Client: The target is the YmgD protein from Rhodobacterales: MLRYFSKYVVATACLFTLGGIAQADEAMDKIITTAQPFMHHSCGSVIASYGDDEAQVAEIVRLMAMVSLYNRQIDILAELPEEQDRDGLKDEFIEELEDACDDDPGMLLAGAVDLAVKETMEAFD

The starting nanobody, numbered sequentially along its chain, is: QVQLQESGGGLVQAGGSLRLSCAVSGIDISEYFMYWYRQAPGKQRELVAIIPSSNTADYADSAKGRFTISRDNTKNTVYLQMDNLKPEDTAVYYCNALDIFNQYWGQGTQVTVSS

Predicted structure:
């Protein structure tokens, strides 16, 4: 009975076909590795640490969002293949993230980002 | 309309150097993870280099020490400096821009390294 591993194989294969084969292996490993030093930050502590470097904060959020999408096996280009159907995704994501962090500045930023990814994709489902 | 246009490929002898450029329009590359990938005939596309918006580059093992990715956000352009080229570096090289919700590919530029 080998089917219980098929979800992981299928998810890996989908990542291969989305951005080419290397994305499922090495590119995602680089993203996860780059994200690791930031995973301990809360919403508040990331601003305390990096708040005067707006580009760095934005990159940290993008890294965490990419990890969230990977862990949830969400393929945005497959789910919303037409570019006009992706209009507003970024604005919705930022709104959901700000809401989560405003409600609890002490929550882990990675958790707030993951919640924002979930809520954003549900709003566009 | 987003366009990624690679240039700078060509034929070069082993041990030589090339500099690839990826000129981008339609998006601000400062908000994107920028990548170089390559694909040799009959092989799968593979990562070469990544440069996040913070300009901290990372590389595939095959490229470390020989290739350098950089970006110039004021020109909206990404570069790949390739030194000490080897015949196994022969491939079509692609520029890629990725954010949370979007991914864009260039058309590619051919690099051929003769022995």
């Amino acid at each position: 009975m080998l089917r219980y591993f098929s979800k992981y194989v299928v998810a890996t294969a989908c990542l291969f076909t989305l951005g080419g084969i290397a994305q499922a292996d090495e590119a995602m490993d680089k993203i996860i590795t780059t994200a690791q030093p930031f995973m301990h930050h809360s919403c508040g502590s990331v601003i305390a640490s990096y708040g005067d470097d707006e580009a760095q904060v934005a990159e940290i959020v993008r890294l965490m969002a990419m990890v969230s999408l990977y862990n949830r096996q969400i393929d945005i280009l497959a789910e919303l293949p037409e570019e006009q159907d992706r209009d507003g995704l970024k604005d919705e994501f930022i709104e959901e993230l700000e809401d989560a962090c405003d409600d609890d500045p002490g929550m882990l930023l990675a958790g707030a980002v993951d919640l924002a990814v979930k809520e954003t994709m549900e709003a566009f489902d | 309309q987003v366009q990624l246009q690679e240039s700078g490929g060509g034929l070069v002898q082993a041990g030589g150097s090339l500099r690839l450029s990826c000129a981008v329009s339609g998006i601000d590359i400062s908000e994107y993870f920028m990548y170089w990938y390559r694909q040799a005939p009959g092989k799968q596309r593979e990562l070469v280099a990544i440069i996040p918006s913070s300009n901290t580059a990372d590389y595939a093992d095959s490229a470390k020490g020989r290739f350098t990715i950089s970006r110039d956000n004021t020109k909206n352009t990404v570069y790949l400096q390739m030194d000490n080229l080897k015949p196994e570096d022969t491939a079509v090289y692609y520029c890629n821009a990725l954010d949370i919700f979007n991914q864009y590919w260039g058309q590619g530029t051919q690099v051929t390294v003769s022995s």

Consultant: Every structure I describe, and every gain, loss or tie, is a computed estimate rather than a measurement.

Client: With aspartate in place of Ser30, does the nanobody bind less or more avidly?

Consultant: About equally avidly, by prediction. This CDR1 position only grazes the target's Arg62 with either side chain, so the added negative charge finds no salt bridge. The starting sequence remains the working design.

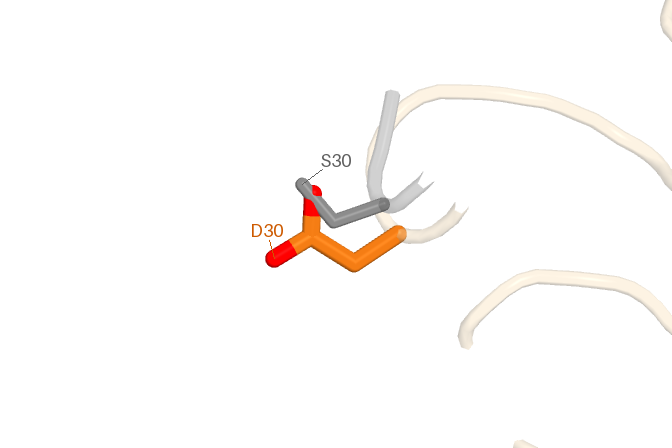
Aspartate in place of Ser30, with the old side chain gray and the new one orange; target residues, blue in these close-ups, are too distant to be drawn here. Here and below, any dashes link polar atoms that lie close in one sampled model; the text counts only contacts that most of the models share.

Client: Does it lose or gain affinity with phenylalanine in place of Asp99 and asparagine in place of Tyr104?

Consultant: It loses predicted affinity. In CDR3, Asp99 lies at the fringe of the target's Met66, and Tyr104 hydrogen-bonds to the target's Glu83. The shorter asparagine may not reach that partner, but the variant has no reliable modelled pose, and either substitution could be responsible.

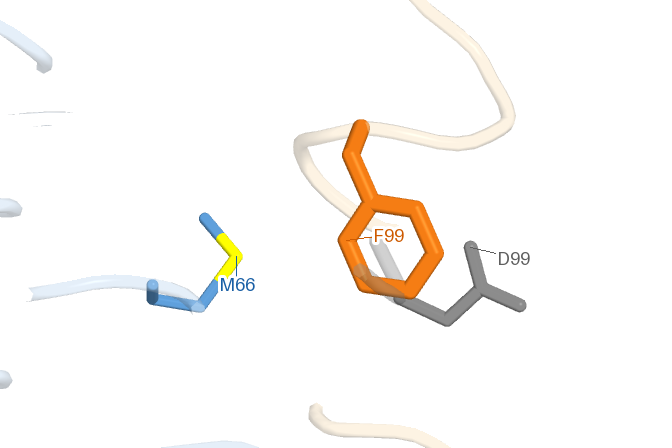
Phenylalanine in place of Asp99, overlaid on the earlier pose beside the target's Met66.

Client: Suppose we put aspartate in place of Glu31 and glutamate in place of Ile50. Is that an upgrade?

Consultant: No, a predicted downgrade. Glu31 in CDR1 forms a salt bridge with the target's Lys90, and Ile50 in CDR2 rests against the target's Lys30. Shortening the acid could strain the bridge, and glutamate sacrifices a hydrophobic surface, but without a trustworthy pose both ideas remain guesses.

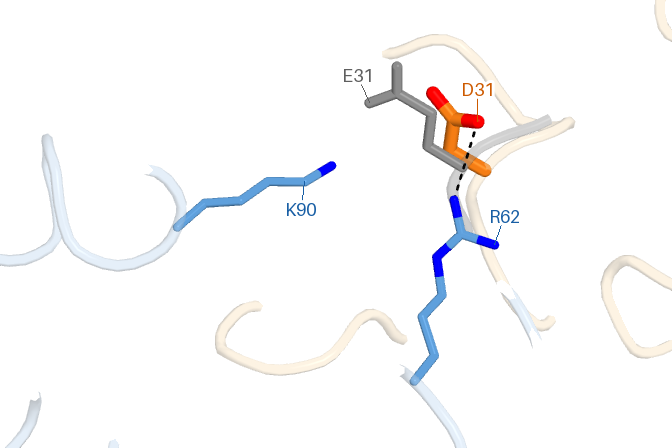
Aspartate in place of Glu31, with the target's Arg62 and Lys90.

Client: Do phenylalanine in place of Ser53 and tyrosine in place of Phe101 leave the target bound more firmly?

Consultant: No, less firmly in the model, which cannot place the variant with confidence. Ser53 in CDR2 hydrogen-bonds to the target's Glu59 and Arg62, which a phenylalanine side chain cannot do. Phe101 in CDR3 nestles among the target's Ile76, Leu89, Lys90, Phe93 and Thr120, a largely hydrophobic patch where a hydroxyl might be costly.

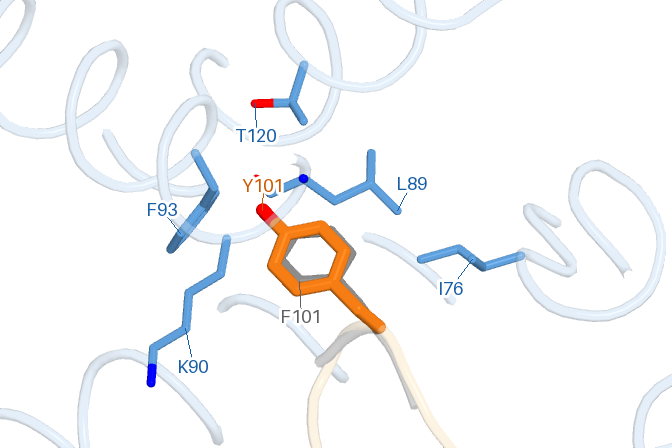
Tyrosine in place of Phe101, overlaid on the earlier pose with the target's Ile76, Leu89, Lys90, Phe93 and Thr120.

Client: Is binding less or more avid with only leucine in place of Ser53?

Consultant: Less avid, the prediction says, again with no dependable pose. This step isolates position 53, and suggests that a larger, purely hydrophobic side chain suits the target's charged Glu59 and Arg62 poorly.

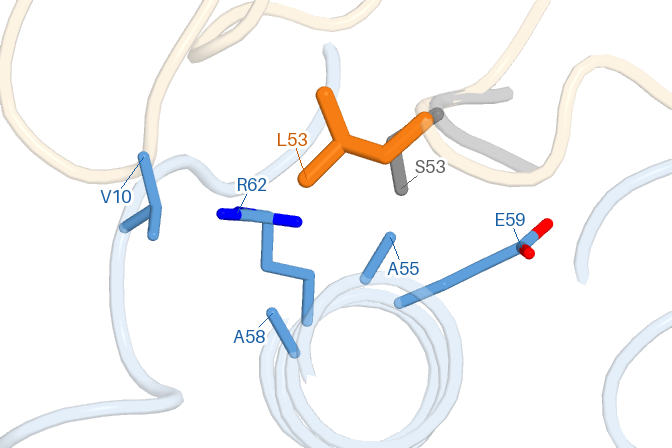
Leucine in place of Ser53, with target residues including Glu59 and Arg62.

Client: Is affinity lost or gained with arginine in place of Ser54 and leucine in place of Phe101?

Consultant: Computed affinity is lost, and the pose is uncertain. Ser54 in CDR2 hydrogen-bonds to the target's Glu59 through both backbone and side chain, a close fit that a long arginine might disrupt despite its complementary charge. Leucine keeps position 101 hydrophobic, and its own effect cannot be separated here.

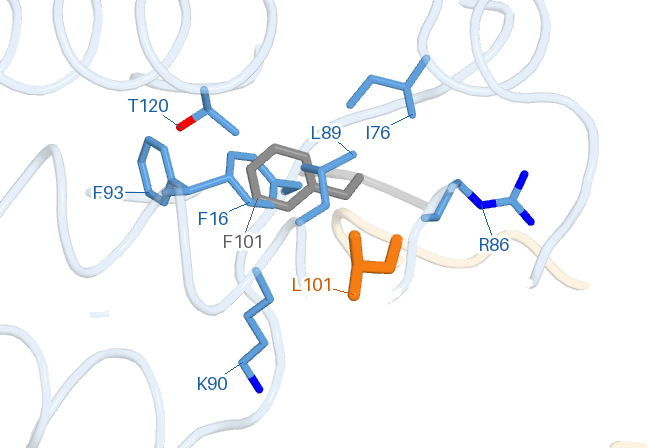
Leucine in place of Phe101, with target residues including Ile76, Leu89, Lys90 and Phe93.

Client: Would threonine in place of Pro52 and tryptophan in place of Asp99 be an upgrade?

Consultant: No, an expected downgrade. Pro52 in CDR2 only brushes the target's Glu59, as Asp99 does the target's Met66, and no convincing pose emerges after the change. Both variants with an aromatic residue at 99 fare worse, though each carries a second substitution.

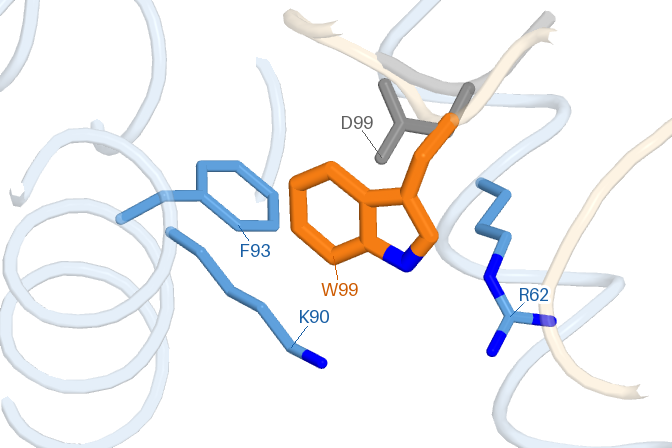
Tryptophan in place of Asp99, with the target's Arg62, Lys90 and Phe93.

Client: Is the target held more firmly with isoleucine in place of Pro52?

Consultant: Yes, more firmly, as modelled. Where proline made little contact, isoleucine packs against the target's Thr34 and Leu63, and that hydrophobic contact plausibly outweighs the loss of Ser53's side-chain hydrogen bonds. The binder's Arg45 also gains a backbone hydrogen bond to the target's Gln23. This becomes the working design.

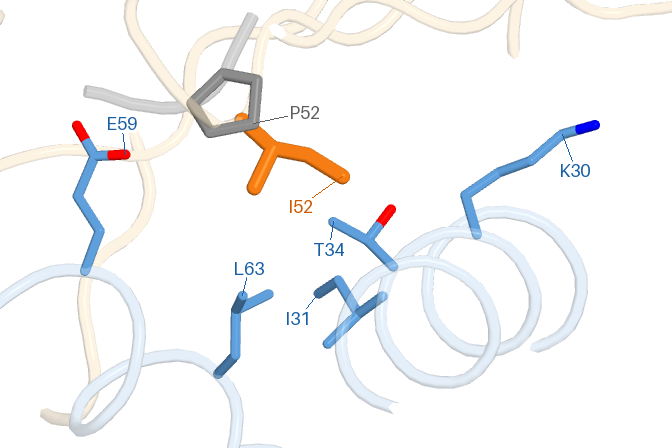
Isoleucine in place of Pro52, with target residues including Thr34, Glu59 and Leu63.

Client: Does tryptophan in place of Phe33 make binding less or more avid?

Consultant: Less avid, by prediction. Phe33 in CDR1 lies against the target's Arg62 and Leu63, and tryptophan adds the target's Ile31 and Met66. However, the bond from the binder's Arg45 disappears, so the larger ring may nudge the partners out of register. Touching more residues need not mean fitting better.

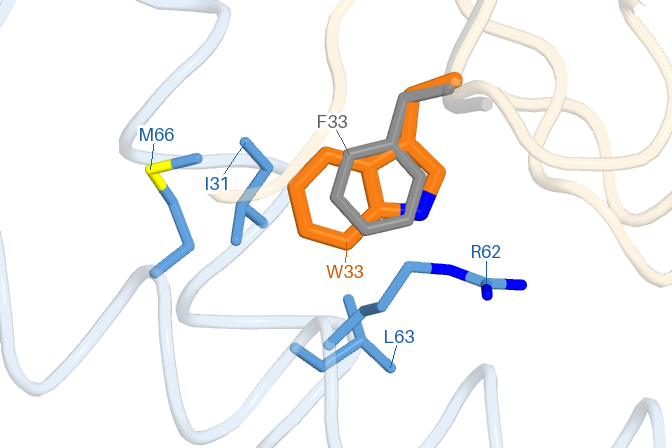
Tryptophan in place of Phe33, with the target's Ile31, Arg62, Leu63 and Met66.

Client: Do tryptophan in place of Phe101 and leucine in place of Gln103 lose or gain affinity?

Consultant: Neither, in the computed comparison. Tryptophan covers the same hydrophobic patch and reaches the target's Thr120, but lacks the backbone hydrogen bond that Phe101 now makes to the target's Arg86. Leucine, also in CDR3, leans on the target's Leu77 just as glutamine does. The pose shifts, gains and losses apparently cancel, and the working design stands.

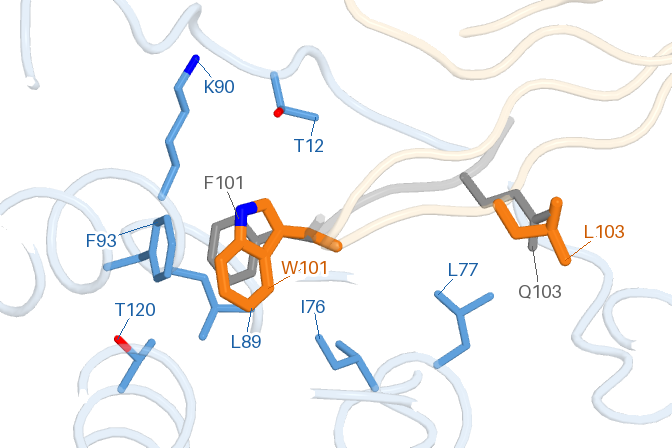
Tryptophan in place of Phe101 and leucine in place of Gln103, with target residues including Leu77, Leu89 and Phe93.

Client: Suppose we put threonine in place of Ser53 and glutamate in place of Leu98. Is that an upgrade?

Consultant: Yes, a large predicted upgrade. Ser53 hardly contacts the target's Glu59 in the working design, whereas threonine hydrogen-bonds to it through backbone and side chain and packs against the target's Arg62. A small side chain with both hydroxyl and methyl seems well matched here. Glutamate in CDR3 keeps leucine's contact with the target's Met66. Neither substitution can claim the gain alone, and both are carried forward.

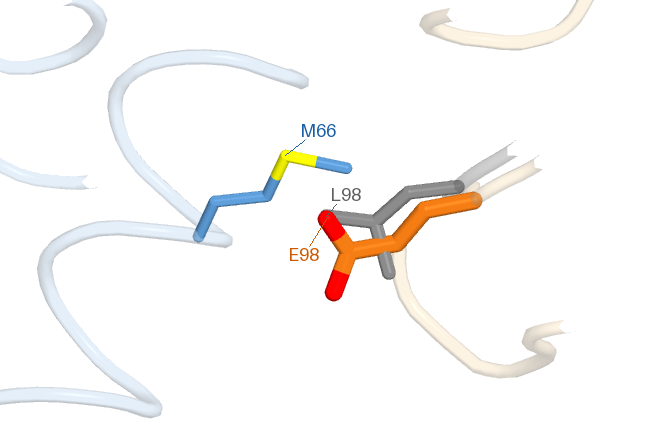
Glutamate in place of Leu98, beside the target's Met66.

Client: Does proline in place of Gln103 leave the target bound more firmly?

Consultant: No, less firmly in the model. Proline packs against the target's Leu77, which glutamine now only skims, but the pose moves and Thr53 loses its backbone hydrogen bond to the target's Glu59. Proline's rigid backbone may reshape CDR3, with effects across the interface.

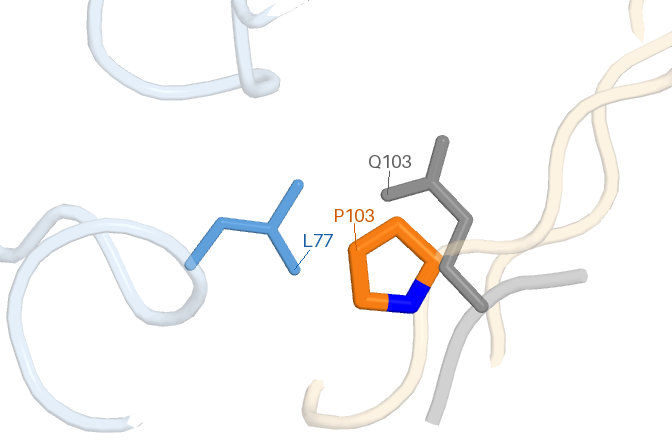
Proline in place of Gln103, beside the target's Leu77.

Client: Is binding less or more avid with isoleucine in place of Phe101 and aspartate in place of Gln103?

Consultant: Far less avid, by prediction. Isoleucine retains only the target's Leu89 from phenylalanine's broad patch, while aspartate brings a charge against the target's hydrophobic Leu77. Thr53 and Ser54 also lose hydrogen bonds to the target's Glu59. Either substitution could contribute.

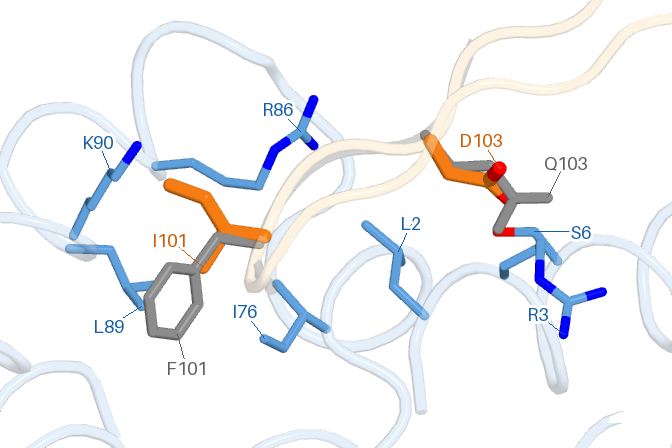
Isoleucine in place of Phe101 and aspartate in place of Gln103, with target residues including Ile76, Arg86, Leu89 and Lys90.

Client: Does glutamine in place of Tyr59 lose or gain affinity?

Consultant: It gains predicted affinity and joins the working design. Either residue at this CDR2 position makes a backbone hydrogen bond to the target's Lys30. Nearby, Ile52 moves onto the target's Lys30 and Thr34, while Thr53 trades its backbone bond to the target's Glu59 for packing. These contacts do not clearly explain the gain.

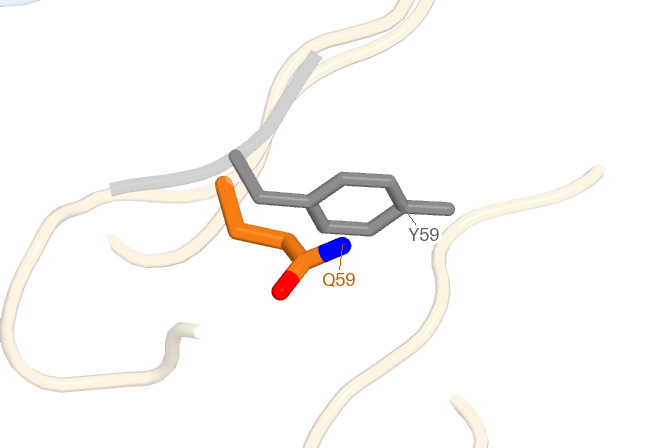
Glutamine in place of Tyr59, with no target residue close enough to be drawn.

Client: Would restoring proline in place of Ile52 be an upgrade?

Consultant: No, a modelled downgrade. Isoleucine's packing against the target's Lys30 and Thr34 gives way to a glancing contact with the target's Glu59. Thr53 recovers hydrogen bonds, and the binder's Asp61 gains a salt bridge with the target's Lys30, yet these apparently cannot compensate. Hydrophobic packing at 52 again seems to matter.

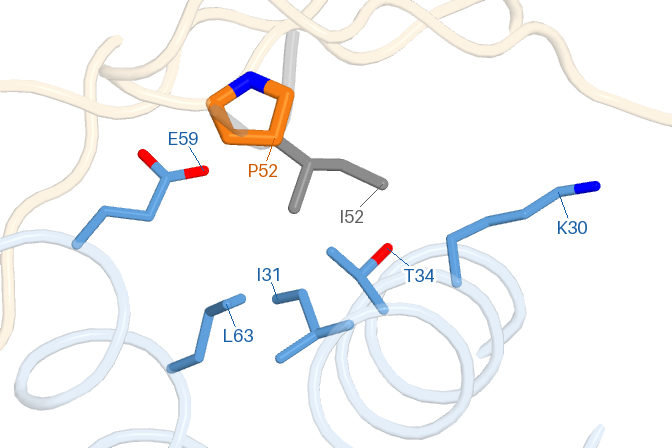
Proline in place of Ile52, with target residues including Lys30, Thr34 and Glu59.

Client: Do tyrosine in place of Asp58 and histidine in place of Phe101 hold the target more firmly?

Consultant: No, far less firmly in the prediction, and the pose shifts. Tyrosine in CDR2 hydrogen-bonds to the target's Glu26 and still touches the target's Lys30, but forfeits aspartate's salt bridge to that lysine. The more polar histidine keeps the backbone bond to the target's Arg86 and loses all of phenylalanine's packing. Both losses plausibly count.

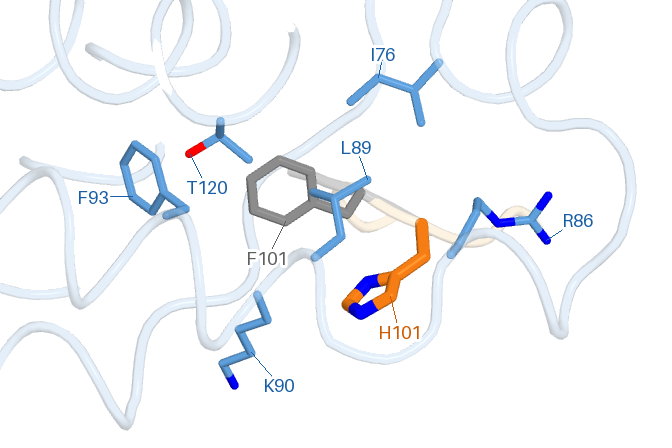
Histidine in place of Phe101, with target residues including Arg86, Leu89 and Phe93.

Client: Is binding less or more avid with isoleucine in place of Phe33 and leucine in place of Phe101?

Consultant: More avid, as computed, so both are kept. Isoleucine retains the target's Arg62 and Met66 while releasing its Ile31 and Leu63. Leucine keeps the target's Leu89 and exchanges phenylalanine's other partners for Leu69, Thr120 and Met121. The binder's Asp99 now forms salt bridges with the target's Arg62 and Lys90, and the binder's Val2 meets the target's Glu83, while Glu31 loses its salt bridge and Tyr104 its hydrogen bond. The smaller side chains may let the loops settle differently, though the credit cannot be divided.

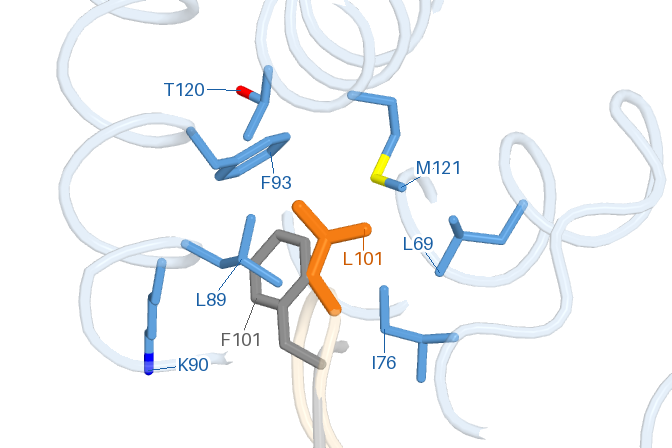
Leucine in place of Phe101, with target residues including Leu69, Leu89, Thr120 and Met121.

Client: Which design is best overall?

Consultant: This last one, with Ile33, Ile52, Thr53, Gln59, Glu98 and Leu101. It has a confidently modelled interface and is predicted to bind far better than the start: QVQLQESGGGLVQAGGSLRLSCAVSGIDISEYIMYWYRQAPGKQRELVAIIITSNTADQADSAKGRFTISRDNTKNTVYLQMDNLKPEDTAVYYCNAEDILNQYWGQGTQVTVSS

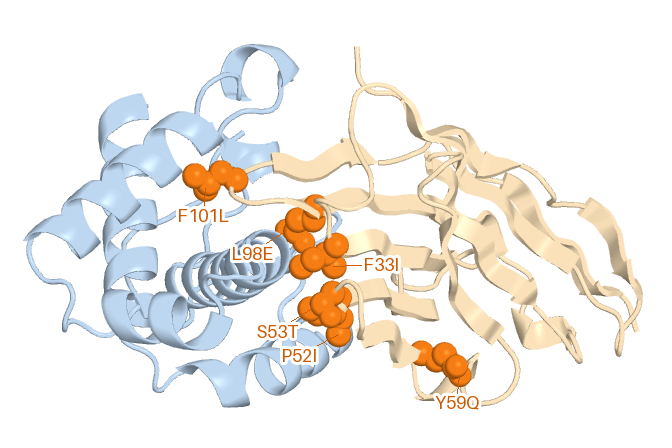
The whole final complex, with the target pale blue, the binder pale orange and the side chains that differ from the start as orange spheres.

Client: What does this target want from a binder?

Consultant: The predictions favor hydrophobic packing on its helices, flanked by polar partners for its charged residues. In CDR3, Ile100 covers the target's Arg62, Ala65 and Phe93, and position 101 wants a hydrophobic side chain that reaches well into the patch around the target's Leu89. Leucine, phenylalanine and tryptophan can each serve in the right context. In CDR2, the predictions favor isoleucine at 52 against the target's Thr34, and small hydroxyl-bearing residues at 53 and 54 facing its Glu59. The best design also keeps aspartates at 58 and 99, paired with the target's Lys30, Arg62 and Lys90, and has isoleucine at 33 and glutamine at 59.

The predictions disfavor tryptophan at 33, proline at 52 or 103, and leucine at 53. Aromatics at 53, 58 or 99, arginine at 54, and isoleucine, histidine or tyrosine at 101 also merit caution, although that evidence comes only from paired substitutions.